# Redesigning a minibinder against ribosomal protein S16

The target is eukaryotic 40S ribosomal protein S16, a component of the small ribosomal subunit.

Target sequence: MSAIQSVQVFGRKKTATAVAYCKQGRGLIKVNGCPIELLEPEILRLKTFEPVLLLGQHRFANVDIRIRVKGGGFTAQIYAIRQSIAKALVAYYQKYVDEASKTEIRDILMSYDRTLLVADARRCESKKFGGPGARARYQKSYR

Starting minibinder: DEDDLEGKSPEQLLKIYEVMYENAVKYLENMEEQGDDNEEKKKFALYMLREIEKMKEEAKKKMRQ

The two are predicted to dock like this:
């Protein structure tokens, strides 16, 4: 047992960056030294736990994920963290498990929210598109 | 917030929320099996169950419309 299976990935939202170090382990997830179950604020804590809820704790049982997050505001950091967790598990499964299992978890995550895996700088959150005026913005000029 | 309605039907959302709920229950059961008495983690698990239940009920209401 001379080497530990590990991967390193990044999650990003605006100026927030989360670096996840995922290694063989027993299901521990920590952010800046704090267990993910104890993150503040509680309302946004659920957002970071979404990958675990979607995939089940059993898929995380063989890994430990340590995350360091910096930059951005509270909300941006939470989204960076959730992305780093999702990407870490996918990368670990691709490198050390098998492609079929990796594809399965990737598909589950993408079917719920593609921003868990895809860092779209323009539309990481769908906030820019929403709203009643999206179809009619072009017409406002006459007033 | 309209953005949480990104083209998924209420039926699809309900299926996803049911999976999330089941996994949250398993999370709580696993804490009990391991003898984990952390009160804050238990509060979080119960919070998750309640929030997911609200999401399931919202989806069910949209299915009846």

All structures and outcomes here are computed predictions, not laboratory measurements.

The 65-residue binder lays two helices against a largely helical patch that includes target F49 and L53, while a loop near its N-terminus reaches target S111 and Y112. Each step makes substitutions in the template, the best design so far, and is compared with it. Residues belong to the binder unless marked as the target's.

1. What do K8V and A24M do? Loop residue K8 rests against target S111 and Y112 and hydrogen-bonds to their backbone; A24, in helix 1, grazes target L53. The variant is predicted to bind worse. M24 reaches target F49 and L53, but V8 cannot make side-chain hydrogen bonds and several contacts elsewhere disappear, which may outweigh the gain.

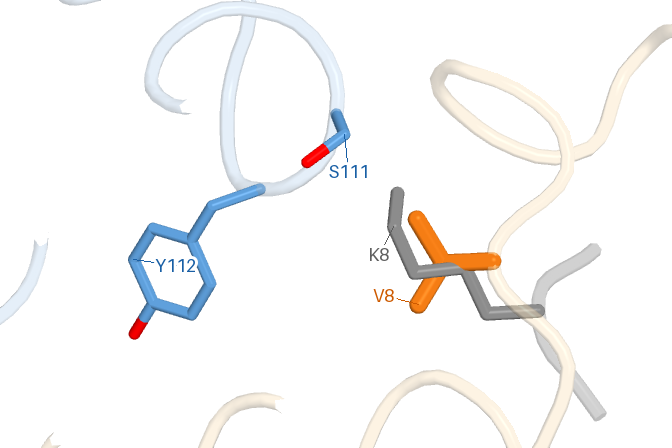
K8V beside target S111 and Y112, with the old side chain gray, the new one orange and target residues blue. Throughout, dashed lines are the polar contacts of just the one model drawn; the text goes by what most predictions agree on, which may be fewer bonds.

2. How about K8W with V19M? K8 again gives up its place at target S111 and Y112, and V19 in helix 1 skims target L53 and L54. A much weaker binder is expected. W8 keeps only target S111, and M19 adds nothing, so losing target Y112 may be part of the cost.

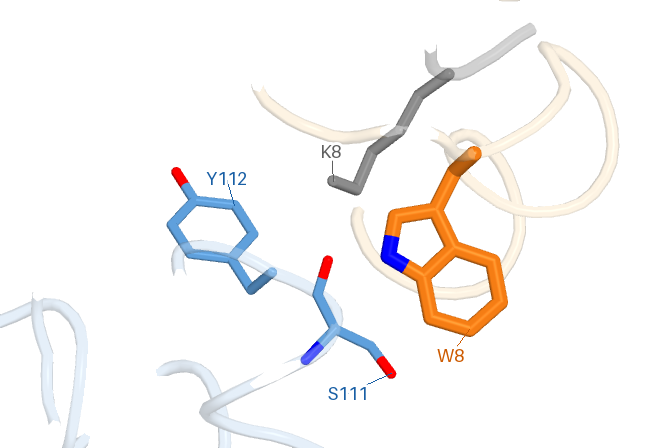
K8W with target S111 and Y112.

3. What follows from E6D, N23L and I52V? Loop residue E6 has no lasting contact. N23, in helix 1, hydrogen-bonds to the backbone of target L53 and lies against target G56, while I52 in helix 2 touches target L53. This design is predicted to bind far worse and cannot be placed reliably. Leucine's inability to make that hydrogen bond is one possible cause.

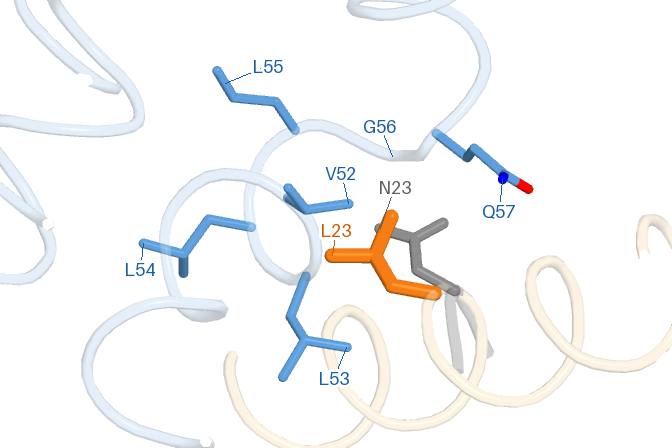
N23L laid onto the earlier pose, with target V52 through Q57.

4. Where do M20I, A24V and Y47D lead? In helix 1, M20 sits against target L53 and L54 and A24 brushes target L53; Y47 in helix 2 meets target E42. Expect a far weaker binder, with no dependable binding position. Beta-branched side chains may strain helix 1, and aspartate could repel target E42.

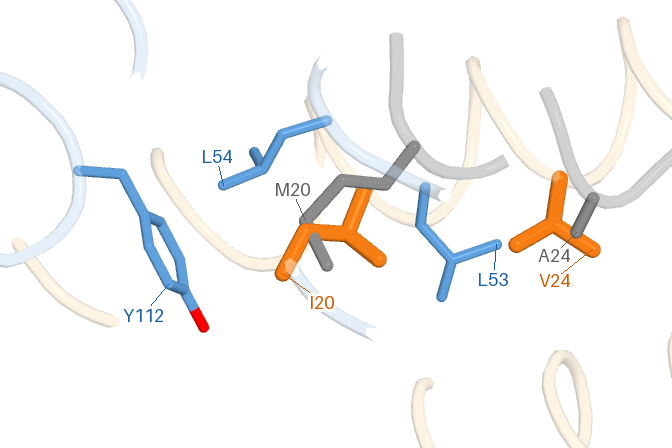
M20I and A24V near target L53, L54 and Y112.

5. What about E2P, D4E and K26L? Neither E2 and D4 in the loop nor K26 in helix 1 holds a steady contact. The result is expected to be a stronger binder and becomes the template. E4 forms a salt bridge with target R122, plausibly through its longer reach, while L26 grazes target Q57 and P2 stays free. Any of them may contribute.

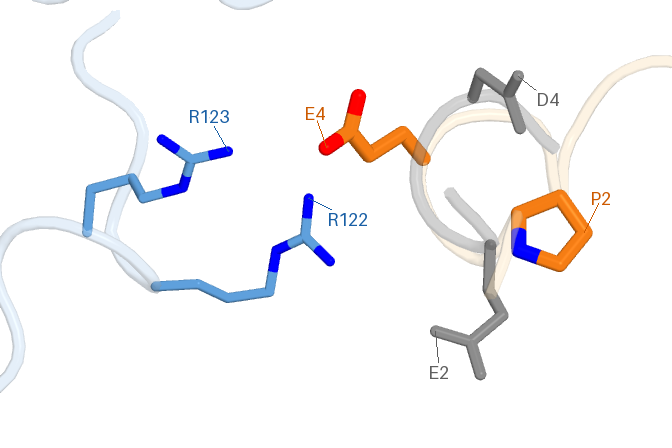
D4E and E2P near target R122 and R123, with the old binder laid onto the new pose.

6. How do Y17L, L26H and M48K fare? Y17 in helix 1 skims target Y112, L26 skims target Q57, and M48 in helix 2 nestles against target L46, F49 and L53. The variant is predicted to bind much worse, and its placement is uncertain. Putting a charged lysine among those hydrophobic residues is a likely culprit.

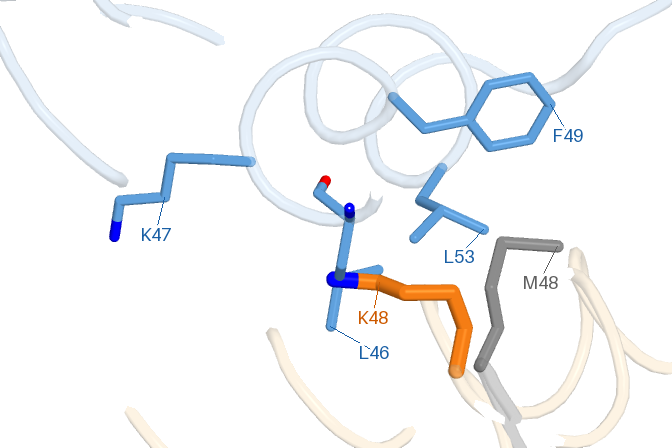
M48K laid onto the earlier pose, with target L46, K47, F49 and L53.

7. What happens with leucines, as M20L and E40L? M20 contacts target L53 and L54, and E40 in helix 2 leans on target L38. A much weaker binder is expected, with no reliable arrangement on the target. Both branched replacements for M20 appear in such designs, hinting that methionine's flexibility matters, though neither is tested alone.

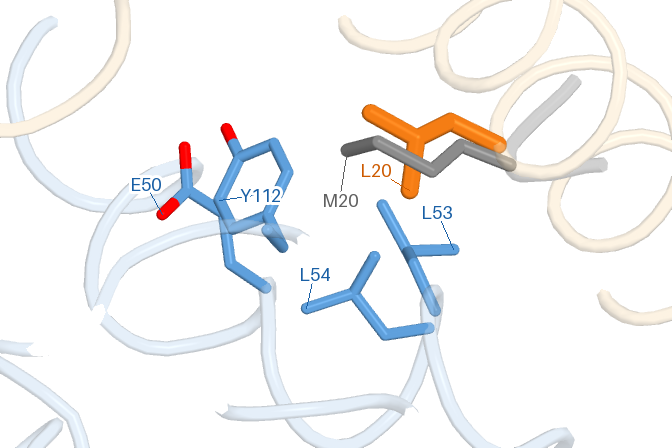
M20L with target E50, L53, L54 and Y112.

8. What comes of N23L with Y27K? N23 bonds to the backbone of target L53. Y27, a turn along helix 1, hydrogen-bonds to target E37 and lies against target F49 and Q57. The pair is predicted to bind far worse, without a trustworthy placement. Removing both a backbone hydrogen bond and a broad aromatic surface could explain that.

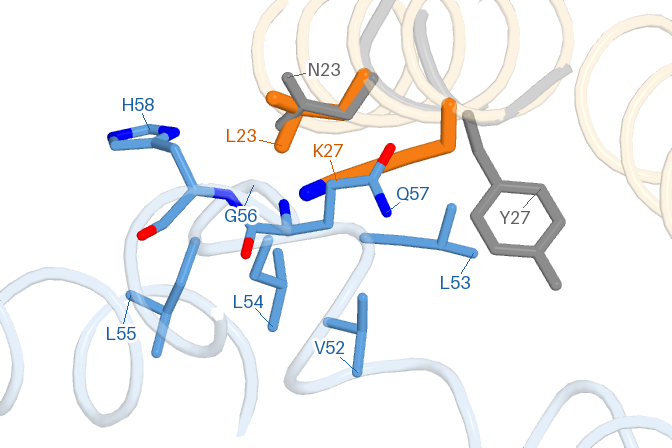
Y27K and N23L laid onto the earlier pose, with target V52 through H58.

9. How do L5H and Y27F compare? Loop residue L5 has no regular partner, while Y27 spans target E37, F49 and Q57 and hydrogen-bonds to the first. This variant is predicted to bind better and takes over as the template. F27 keeps those neighbors without the hydrogen bond, suggesting that the ring matters more than the hydroxyl. H5 touches target Y112 and bonds to its backbone, M20 also gains target Y112, and Y47 gains target L46. Either substitution could be responsible.

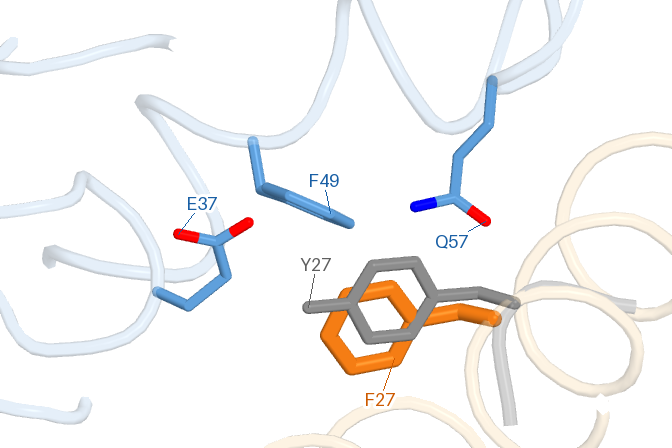
Y27F with target E37, F49 and Q57.

10. What is the effect of N23S and N38R? N23 bonds to target L53 and touches target G56; N38, in the loop between the helices, brushes target L38. The design is expected to be a far weaker binder. S23 retains the hydrogen bond but loses target G56, R38 finds no partner, and F44 and Y47 leave target L46. Asparagine's shape may therefore matter along with its bonding.

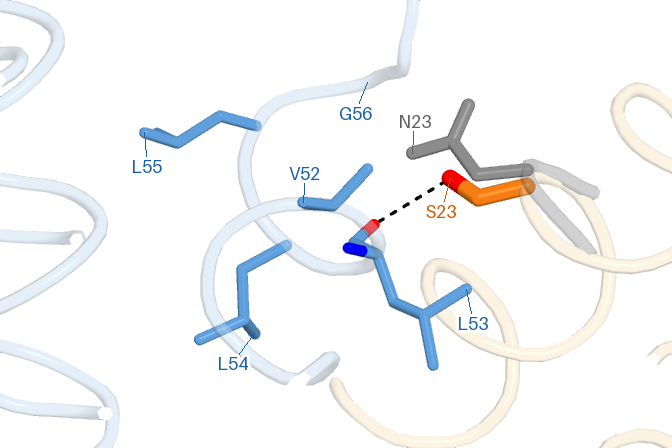
N23S with target V52 through G56.

11. What do L26N, Y47F and E51S bring? L26 grazes target Q57, while Y47 and E51 in helix 2 both contact target L46. Predicted binding is about the same, so the template stays. N26 still grazes target Q57, F47 touches target I43 as well as L46, and S51 only skims target L46. Small gains and losses may cancel.

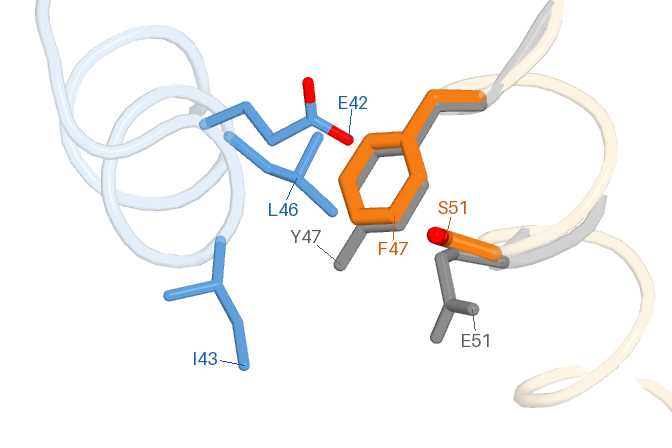
Y47F and E51S with target E42, I43 and L46.

12. What about K42F and K43R in helix 2? K42 has no steady contact, and K43 just brushes target E42. The variant is predicted to bind about equally well and is not kept. F42 remains free and R43 brushes the same glutamate, consistent with both lying outside the main interface.

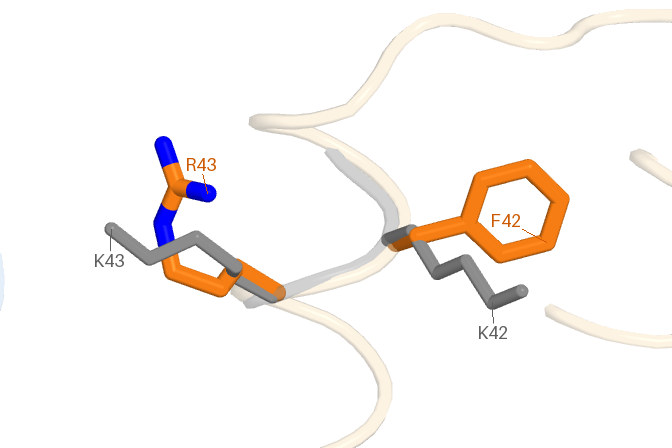
K43R and K42F, with no target residue close enough to draw.

13. How does K41Q combine with I52Y? In helix 2, K41 rests against target E37 and I52 lightly touches target L53. The combination is expected to be a much weaker binder, and its position is unresolved. Glutamine removes a positive charge beside a glutamate, and tyrosine may be too bulky at 52.

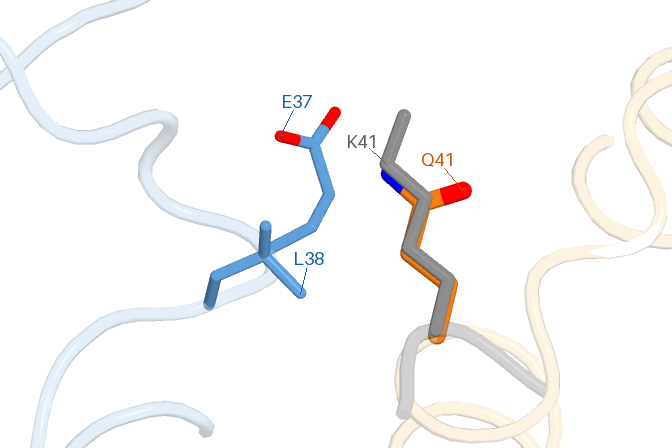
K41Q laid onto the earlier pose, with target E37 and L38.

14. Where do N23M and L26T take the design? N23 bonds to the backbone of target L53, and L26 skims target Q57. It is predicted to bind far worse, with no credible placement. Position 26 has already accepted a polar residue, so suspicion falls on losing asparagine at 23, although threonine could also unsettle the helix.

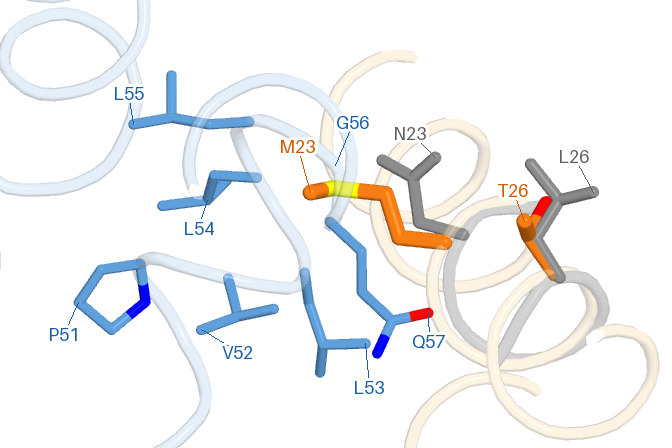
N23M and L26T laid onto the earlier pose, with target P51 through Q57.

15. What do K8Q and L26F change? K8 touches target S111 and Y112, bonding to the latter's backbone, while L26 grazes target Q57. Expected binding is essentially unchanged, and the template stands. Q8 hydrogen-bonds to both backbones, and F26 settles against target Q57. Unlike valine or tryptophan, glutamine appears to preserve lysine's link to both residues.

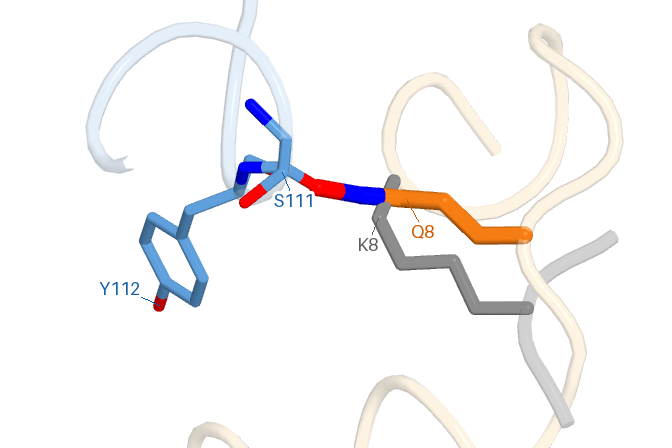
K8Q with target S111 and Y112.

16. What results from D1E and F27L? D1, at the loop's tip, has no lasting contact; F27 covers target E37, F49 and Q57. A far weaker binder is expected. E1 remains free, L27 loses target E37, and M20 loses target Y112, although Y47 regains target E42. Leucine probably cannot fill the space the ring occupies.

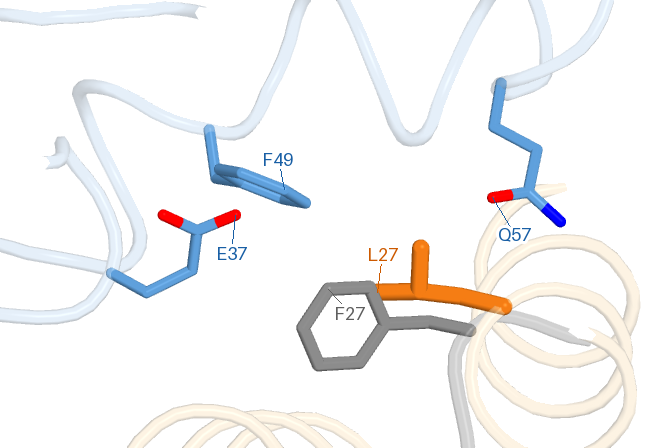
F27L with target E37, F49 and Q57.

17. How do E40R and L49I fare in helix 2? E40 touches target L38 and forms a salt bridge with target R45, but sits near the like charges of target E40 and E42. L49 has no steady contact. The variant is predicted to bind better and becomes the template. R40 stays against target L38 and hydrogen-bonds to its backbone, while I49 remains free. F44 trades target E37 and L46 for target L44, E51 leaves target L46, and Y47 gains target R45 and a backbone bond to target L46. Relieving charge repulsion may help, though I49 could also contribute.

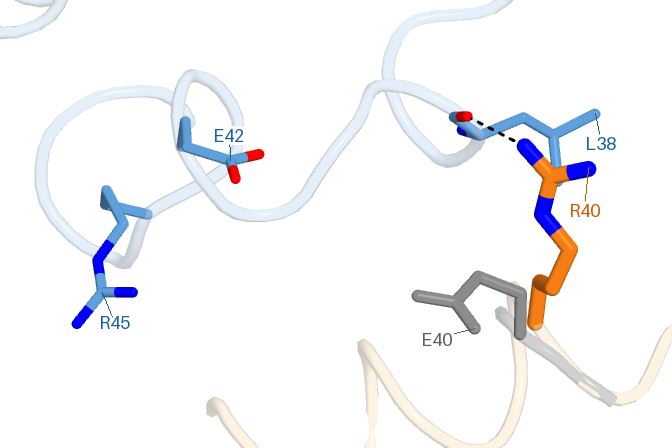
E40R with target L38, E42 and R45.

18. What happens with K41I, M48L and I52L? K41 contacts target E37 and L38, M48 meets target L46, F49 and L53, and I52 touches target L46 and L53. This design is expected to be a weaker binder and is set aside. I41 and L48 keep their partners, but L52 only skims target L53. F44 swaps target L44 for E37, M20 loses target Y112, and Y47 loses target R45. The fit seems sensitive to shape, even among hydrophobic residues.

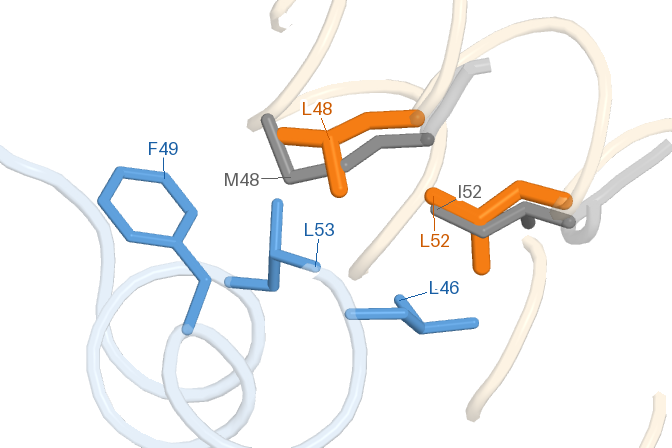
M48L and I52L with target L46, F49 and L53.

The best design comes from step 17 and carries E2P, D4E, L5H, K26L, Y27F, E40R and L49I. It is predicted to bind far better than the start, with a confidently modelled interface, although the earlier contacts of E4 and H5 are not among its main ones.

Final sequence: DPDEHEGKSPEQLLKIYEVMYENAVLFLENMEEQGDDNERKKKFALYMIREIEKMKEEAKKKMRQ

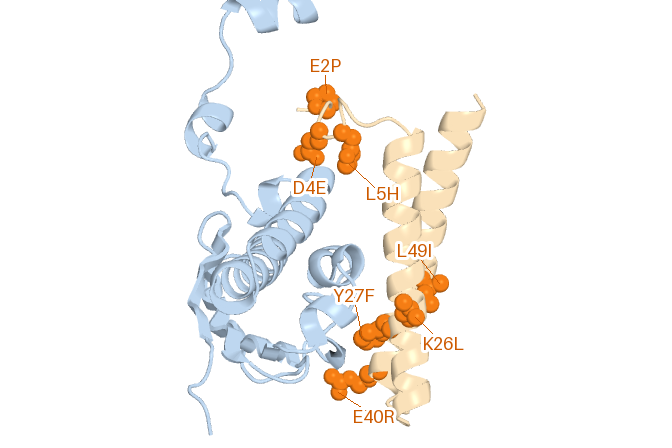
The final complex, with the target pale blue, the binder pale orange and side chains that differ from the start as orange spheres.

For this target, the predictions favor a closely fitted hydrophobic center: M20 against target L53, L54 and Y112, an aromatic ring at 27 against target E37, F49 and Q57, and F44, an aromatic 47, M48, I52 and M55 around target L44, L46, F49 and L53. At the rim they favor hydrogen-bond donors for the target's backbone: asparagine at 23 for target L53, lysine or glutamine at 8 for target S111 and Y112, and arginine at 40 for target L38. Positions 26, 42 and 43 look more forgiving. Because substitutions always come in groups, individual effects remain inferences, but the predictions argue against replacing N23, losing the ring at 27, branching at 20, reshaping 52, or putting charge at 47 or 48.